# Binding a polar surface on a bacterial RNA-binding protein

The chemical problem at this site was to grip a surface rich in charged and polar groups, with a few tyrosines and methionines among them. Such groups are comfortable in water, so a binder that covers them must supply well-placed partners in return.

The target was an RNA-binding protein, or possibly one domain of it, from the Terrabacteria group: MQHTMTLQPKPFERIRKGQKTIEMRLYDSKRRQIQPGDTILFTCTASPYDTLTVQVQSLHIFPDFAALYAALPLTACGYTEEELPTASPDDMTQYYTPTQQKQCGVVGIRIVLMKSSCSDRPAQNAISC

The starting design was a 70-residue minibinder: GPSNLSPEEAIRLLMILIRLREIAEILQAIAKNPKTSPETRREARRLIYEITEIMNVLQEILGIDLPPNQ

Co-folded model of the target and the binder:
Amino acid sequence: MQHTMTLQPKPFERIRKGQKTIEMRLYDSKRRQIQPGDTILFTCTASPYDTLTVQVQSLHIFPDFAALYAALPLTACGYTEEELPTASPDDMTQYYTPTQQKQCGVVGIRIVLMKSSCSDRPAQNAISC
Amino acid sequence: GPSNLSPEEAIRLLMILIRLREIAEILQAIAKNPKTSPETRREARRLIYEITEIMNVLQEILGIDLPPNQ
């Protein structure tokens, strides 16, 4: 099955470059439909014609982001080495309240990039497909 | 579900939601800055929680699901 999800530019680029291999979301009704082997079509909020197609490798479900951050490699979740000293589950609380996390749980979705369209070039900082 | 919003009302609410997301991100930077006083960091975290609740209501009214910036 193919799912469609949206990313902000920063996580989008980090997935495109292969730095981010785990997407973090609330484990809401939409994410509960995702299974290993499914595909996700990501679109970018700032560049809606830019897409990434990924395959879901595994789902890692936790009661909250504190548990997720303790269990999963944070660089795979998208943090750079420079960001690691200040990385915190509270970074996700600005998107999902503690109440939402308690009600739904949270999920780390491990992904492998299959293809990209209209991707940015590192050397030119230009957007092209 | 869909509300009785006009397209113009929906656009206004969406612009408010985007601005609130930006304010929450600024407050998060304040909350993480060790040079900021502990009292100010605590207040920033409290405001982030309140703003996140407002943003959740707006997302429900608009029927949208803004992705995290992480």

All structures and effects on binding here were a model's predictions, presumably sensible but never measured.

The binder's two helices lay along the target's T86 to Q100. Its C-terminal tail, D65 to Q70, reached target residues including T6, L7, R25, M92 and Y95. Each trial mutated the template, meaning the best binder up to that point, and was compared with it. Mutations were carried forward only where stated.

## The helices along the target's Q94 to Q100

Trial 1 combined Y49R and N56I in helix 2 and was predicted to bind more weakly. The Y49 ring had rested on the target's T97 and P98, whereas arginine found no steady partner. Isoleucine traded the hydrogen bond from N56 to the target's Q100 for packing on T97. Either loss could have contributed.

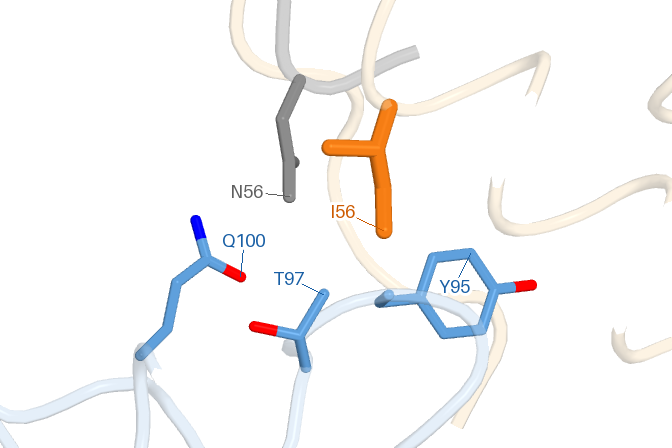
N56I near the target's Y95, T97 and Q100, with the old side chain gray, the new one orange and target residues blue. In every panel, a dashed line is a polar contact in that particular model; the description keeps to bonds found in a majority of the models.

In trial 2, R21L and A24E in helix 1 were predicted to be very harmful, and the model could no longer place the binder with confidence. R21 had lain against the target's Y95, while A24 only grazed its Q94. Leucine may have lacked the reach of arginine, or glutamate may have been too large and charged for alanine's place.

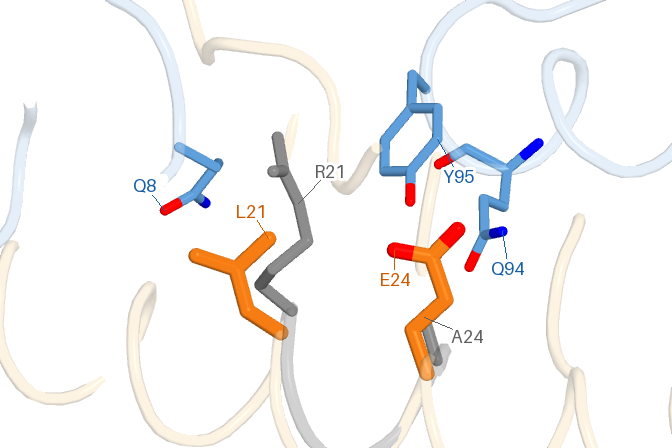
R21L and A24E, laid onto the earlier design's pose, near the target's Q8, Q94 and Y95.

Trial 3 paired E25I in helix 1 with I48M in helix 2, and weaker binding was predicted. E25 had brushed the target's Q94 and Y95, and isoleucine brushed only Q94. Methionine packed on Q94 as I48 had. With the binder's Y49 leaving the target's T97 but other contacts forming, the cause was unclear.

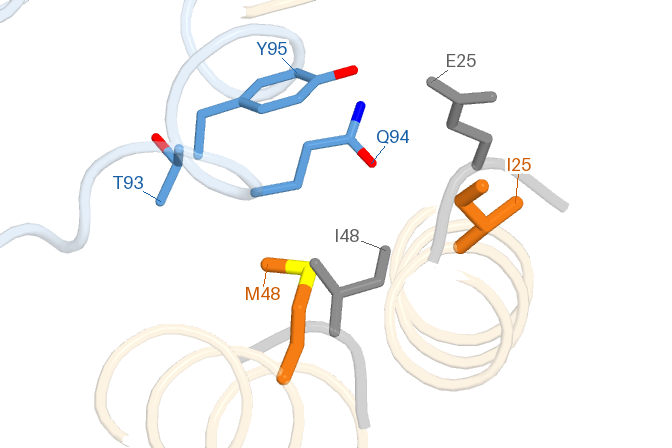
I48M and E25I beside the target's T93, Q94 and Y95.

Trial 4 tested N56I alone, which was predicted to be harmful. Packing on the target's T97 again replaced the hydrogen bond to Q100, while the binder's Q28 and T52 lost packing on the target's Q94 and T97, respectively. In this template, a small amide seemed to seat the helix better than a branched hydrocarbon.

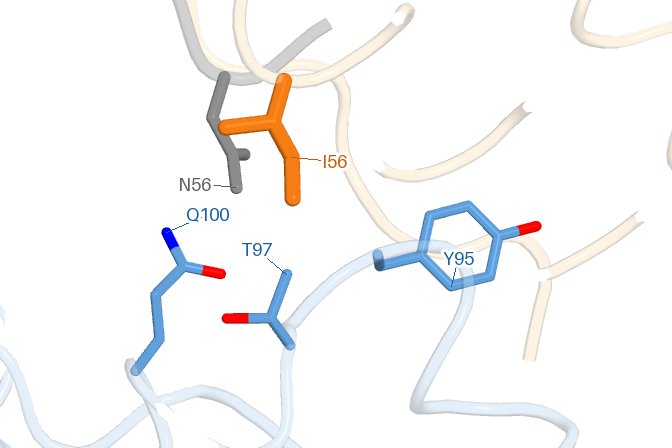
N56I with the target's Y95, T97 and Q100.

## The tail and the target's D91

Trial 5 introduced K32E in helix 1 and P68K in the tail, a pair predicted to be very harmful, with no reliable placement of the binder. K32 had formed a salt bridge with the target's D91 and a hydrogen bond to its T86 backbone. P68 had nestled among the target's R25, M92, Y95 and Y96. Each mutation plausibly brought like charges together, glutamate near D91 and lysine near R25.

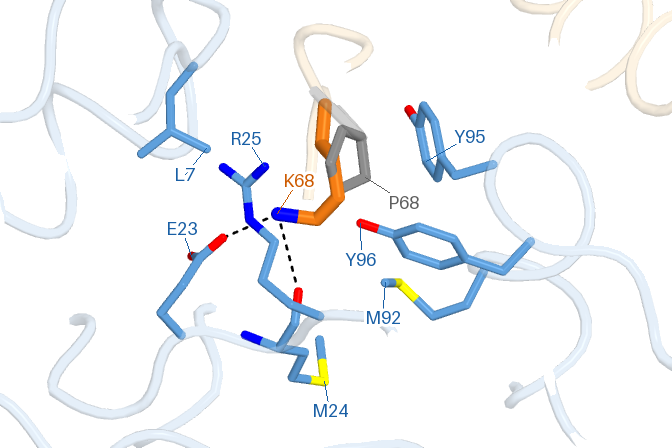
P68K among the target's R25, M92, Y95 and Y96.

The tail mutations P67L and P68A, in trial 6, were predicted to weaken binding greatly and also left the binder's position uncertain. P67 had packed on the target's T6, L7 and T45, next to the niche holding P68. Consecutive prolines stiffen a chain, so replacing both may have cost the tail its shape as well as its packing.

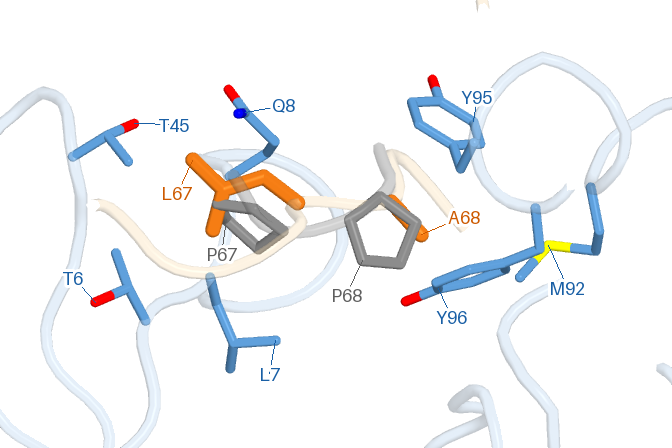
P67L and P68A near the target's T6, L7, T45, M92, Y95 and Y96.

With Q70E at the tail's tip, trial 7 was predicted to bind more weakly. Q70 had packed on the target's Y79 and M92 and made a backbone hydrogen bond with its K20. Glutamate kept M92 and gained a salt bridge with the target's K10, but lost the other contacts and sat against the target's D91. Repulsion from that aspartate may have helped cancel the new bridge.

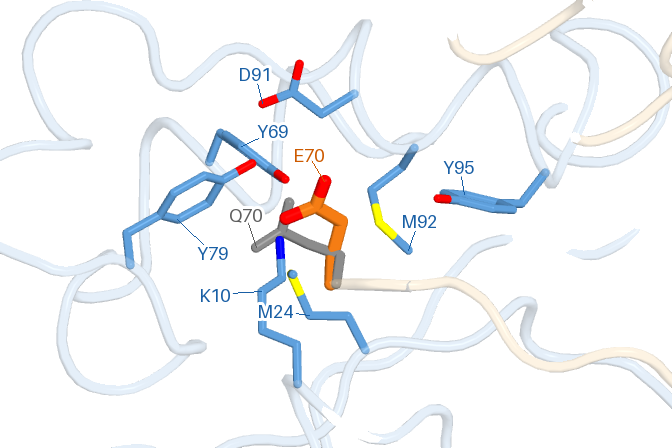
Q70E among the target's K10, Y79, D91 and M92.

## The helices and the base of the tail

Trial 8 shortened a helix 1 side chain with Q28N, which was predicted to be helpful and was carried into the new template. Asparagine kept glutamine's hydrogen bond to the target's D91 and its packing on Q94. The binder's R45 gained a salt bridge with the target's D90, and E25 a backbone hydrogen bond with Q94, although T52 stopped packing on Q94. The shorter amide may have let the helices settle more favorably.

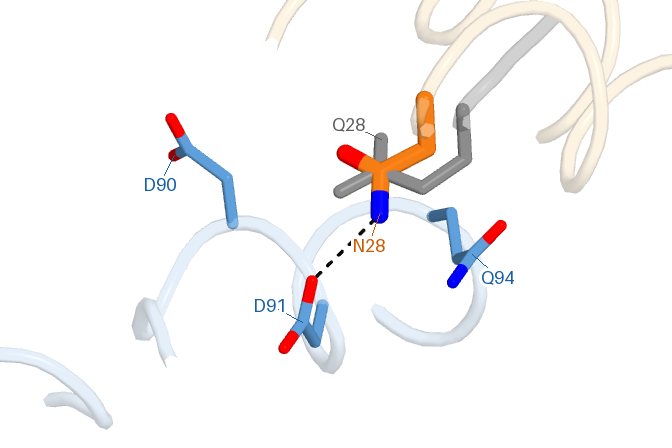
Q28N beside the target's D90, D91 and Q94.

L58I, in trial 9, was predicted to be harmless but brought no gain. Neither side chain at this helix 2 position touched the target steadily, consistent with an exchange of similar hydrocarbons mattering little.

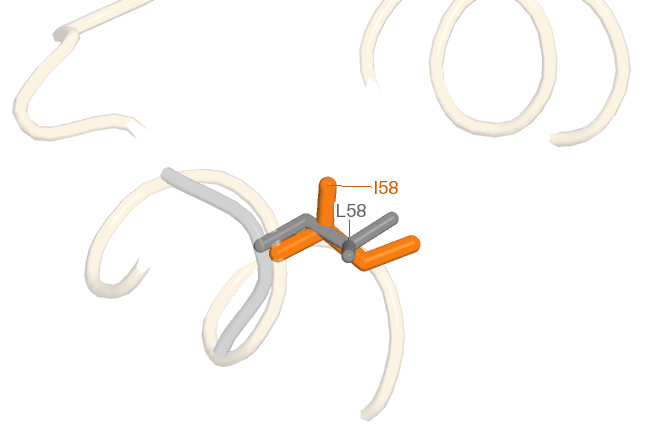
L58I, with no target residue close enough to be drawn.

Trial 10 joined K32M to L66F and was predicted to bind much more weakly. Methionine gave up the lysine's bonds to the target's D91 and T86 and merely packed on its S88. In the tail, phenylalanine packed on the target's Q8, which L66 had hardly reached, and the binder's R21 gained hydrogen bonds to the target's Q94. The missing charge was a likely cause, though the bulky ring could have shared the blame.

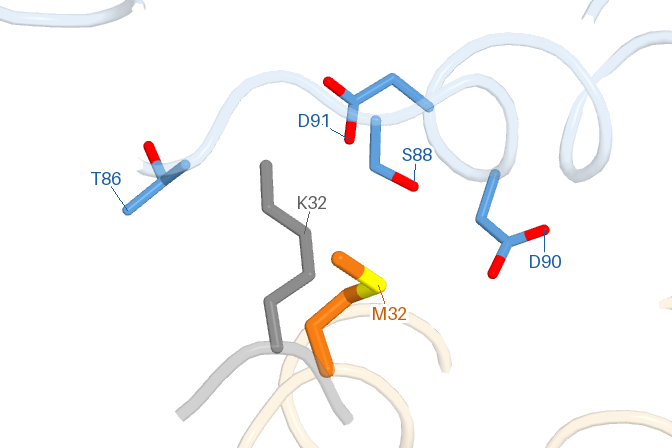
K32M near the target's T86, S88, D90 and D91.

Trial 11 made the single mutation K32N, and it too was predicted to be harmful. Asparagine hydrogen-bonded to the target's D91 but lost the salt bridge and the contact with T86. Polarity alone was apparently insufficient, and lysine's charge and length both seemed useful.

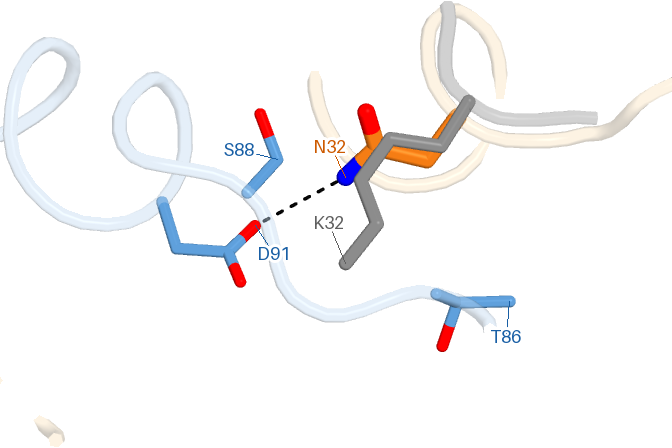
K32N with the target's T86, S88 and D91.

For L66T, in trial 12, the prediction was weaker binding. Where leucine had skimmed the target's Q8, threonine packed on its Y95 and Y96 and made a backbone hydrogen bond with R25. The binder's D65 gained salt bridges with the target's R25 and K30, but R21 left the target's Y95 and E25 lost its backbone bond to Q94. The tail's gains may have come at the expense of helix 1.

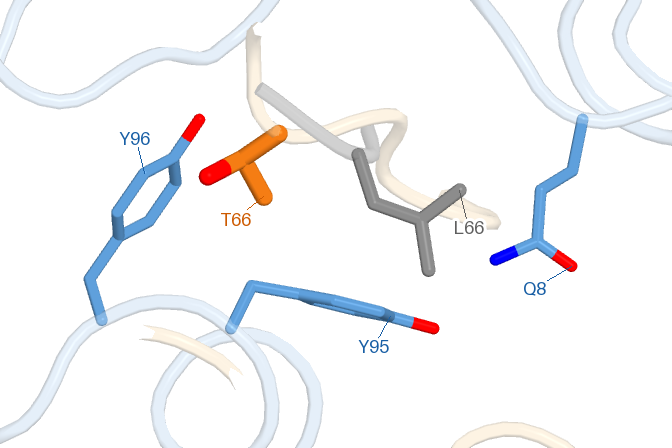
L66T near the target's Q8, Y95 and Y96.

Trial 13 removed one methylene with E25D and was predicted to bind far more weakly. In this template, E25 had hydrogen-bonded to the target's Y95 and made a backbone bond with Q94, whereas aspartate only grazed Y95. Shorter reach and aspartate's poorer helix propensity were possible reasons, though the contacts hardly explained so large an effect.

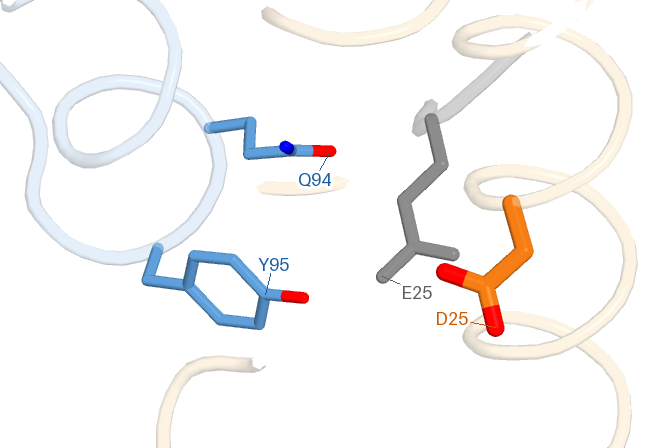
E25D beside the target's Q94 and Y95.

## Helix 2 and its neighbors

Trial 14 placed I48V and Y49I in helix 2, was predicted to bind more tightly, and became the template. Valine still packed on the target's Q94, and isoleucine kept the tyrosine's contact with P98 while releasing T97. The binder's T52 regained packing on the target's Q94 and added a hydrogen bond to its T93 backbone, though K32 lost packing on the target's T86. Together, the smaller side chains may have let the helix sit closer.

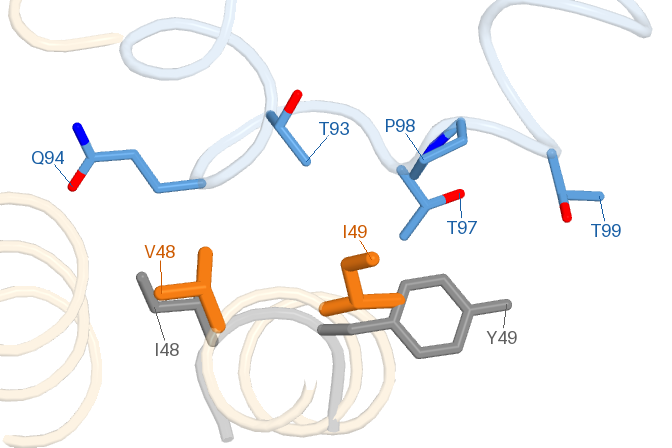
I48V and Y49I against the target's T93, Q94, T97 and P98.

In trial 15, S37G and D65E were predicted to be helpful, and both joined the template. Position 37, in the loop between the helices, had no steady target contact before or after. In the tail, glutamate kept the aspartate's salt bridge with the target's R31 and added one with R25, while remaining near the target's acidic D28. That extra reach was a plausible benefit, but glycine's effect on the loop could not be separated from it.

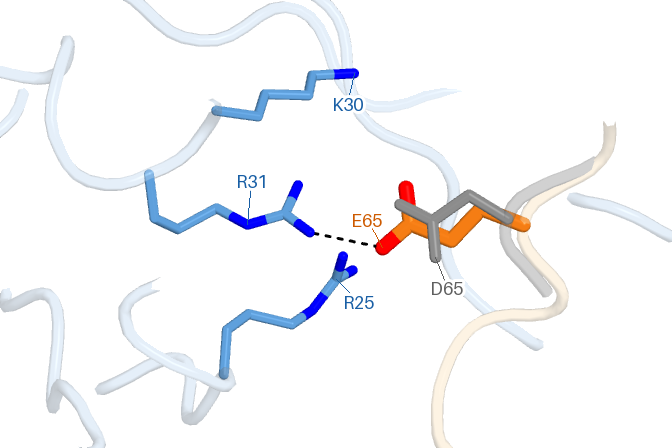
D65E facing the target's R25, K30 and R31.

Trial 16 combined M55K and N56I in helix 2, leaving predicted binding about the same. Lysine hydrogen-bonded to the backbone of the target's Q94, which methionine had scarcely touched. Isoleucine lost the bond to the target's Q100, and the binder's R21 moved from the target's Y95 to Q8. Either the lysine compensated, or N56 mattered less in this template.

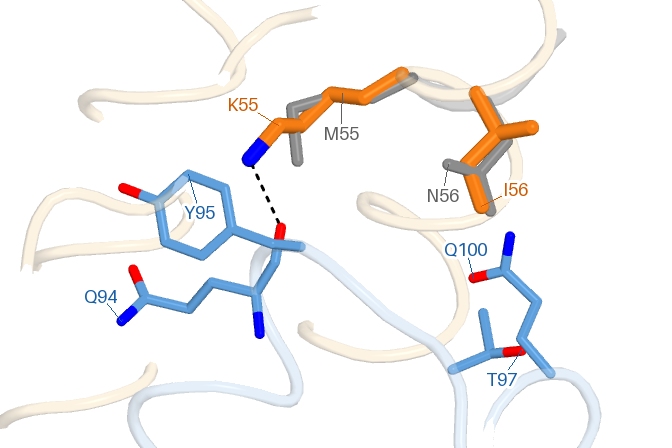
M55K and N56I near the target's Q94, Y95, T97 and Q100.

Trial 17 paired I11A with M55K and was predicted to be harmless, without improving on the template. Position 11 in helix 1 stayed clear of the target. Lysine again bonded to the target's Q94 backbone as the binder's R21 left the target's Y95 for Q8, suggesting an even trade of contacts.

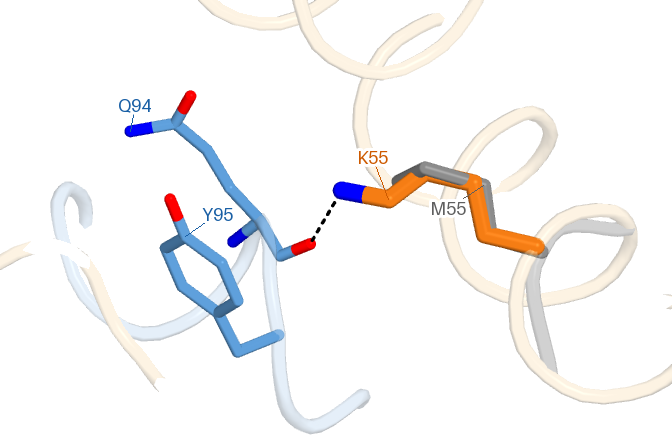
M55K beside the target's Q94 and Y95.

## What this target wants from a binder

The best design came from trial 15 and carried Q28N, S37G, I48V, Y49I and D65E. It had a confidently modelled interface and was predicted to bind far more tightly than the start.

Its sequence was: GPSNLSPEEAIRLLMILIRLREIAEILNAIAKNPKTGPETRREARRLVIEITEIMNVLQEILGIELPPNQ

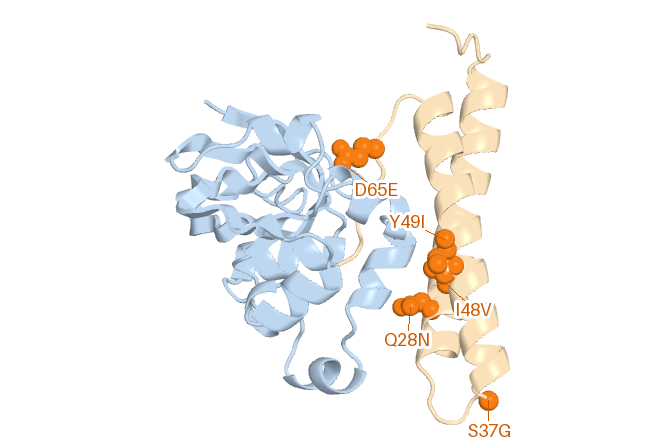
The final complex, with the target pale blue, the binder pale orange and side chains that differ from the start as orange spheres.

At the target's acidic D90 and D91, the predictions favored a short amide at binder position 28 and a long cation at 32, with R45 adding a salt bridge. Along the target's T93 to Q100, they favored compact hydrophobic residues at 48 and 49, tested as a pair, which accompanied hydrogen bonds from T52 to the target's backbone. Asparagine at 56 supplied a partner for the target's Q100, though its value depended on context. Near the target's Y95, they supported keeping R21 and a full-length glutamate at 25.

In the tail, the predictions favored glutamate at 65 facing the target's arginines, leucine at 66, the prolines at 67 and 68, and neutral glutamine at 70. The evidence for R21, E65 and the prolines came only from paired mutations.

The predictions argued against removing the charge at 32, disturbing the proline pair, shortening E25 or placing an acid beside the target's D91. They also warned against judging a mutation by its new contacts alone, since local gains repeatedly came with losses elsewhere.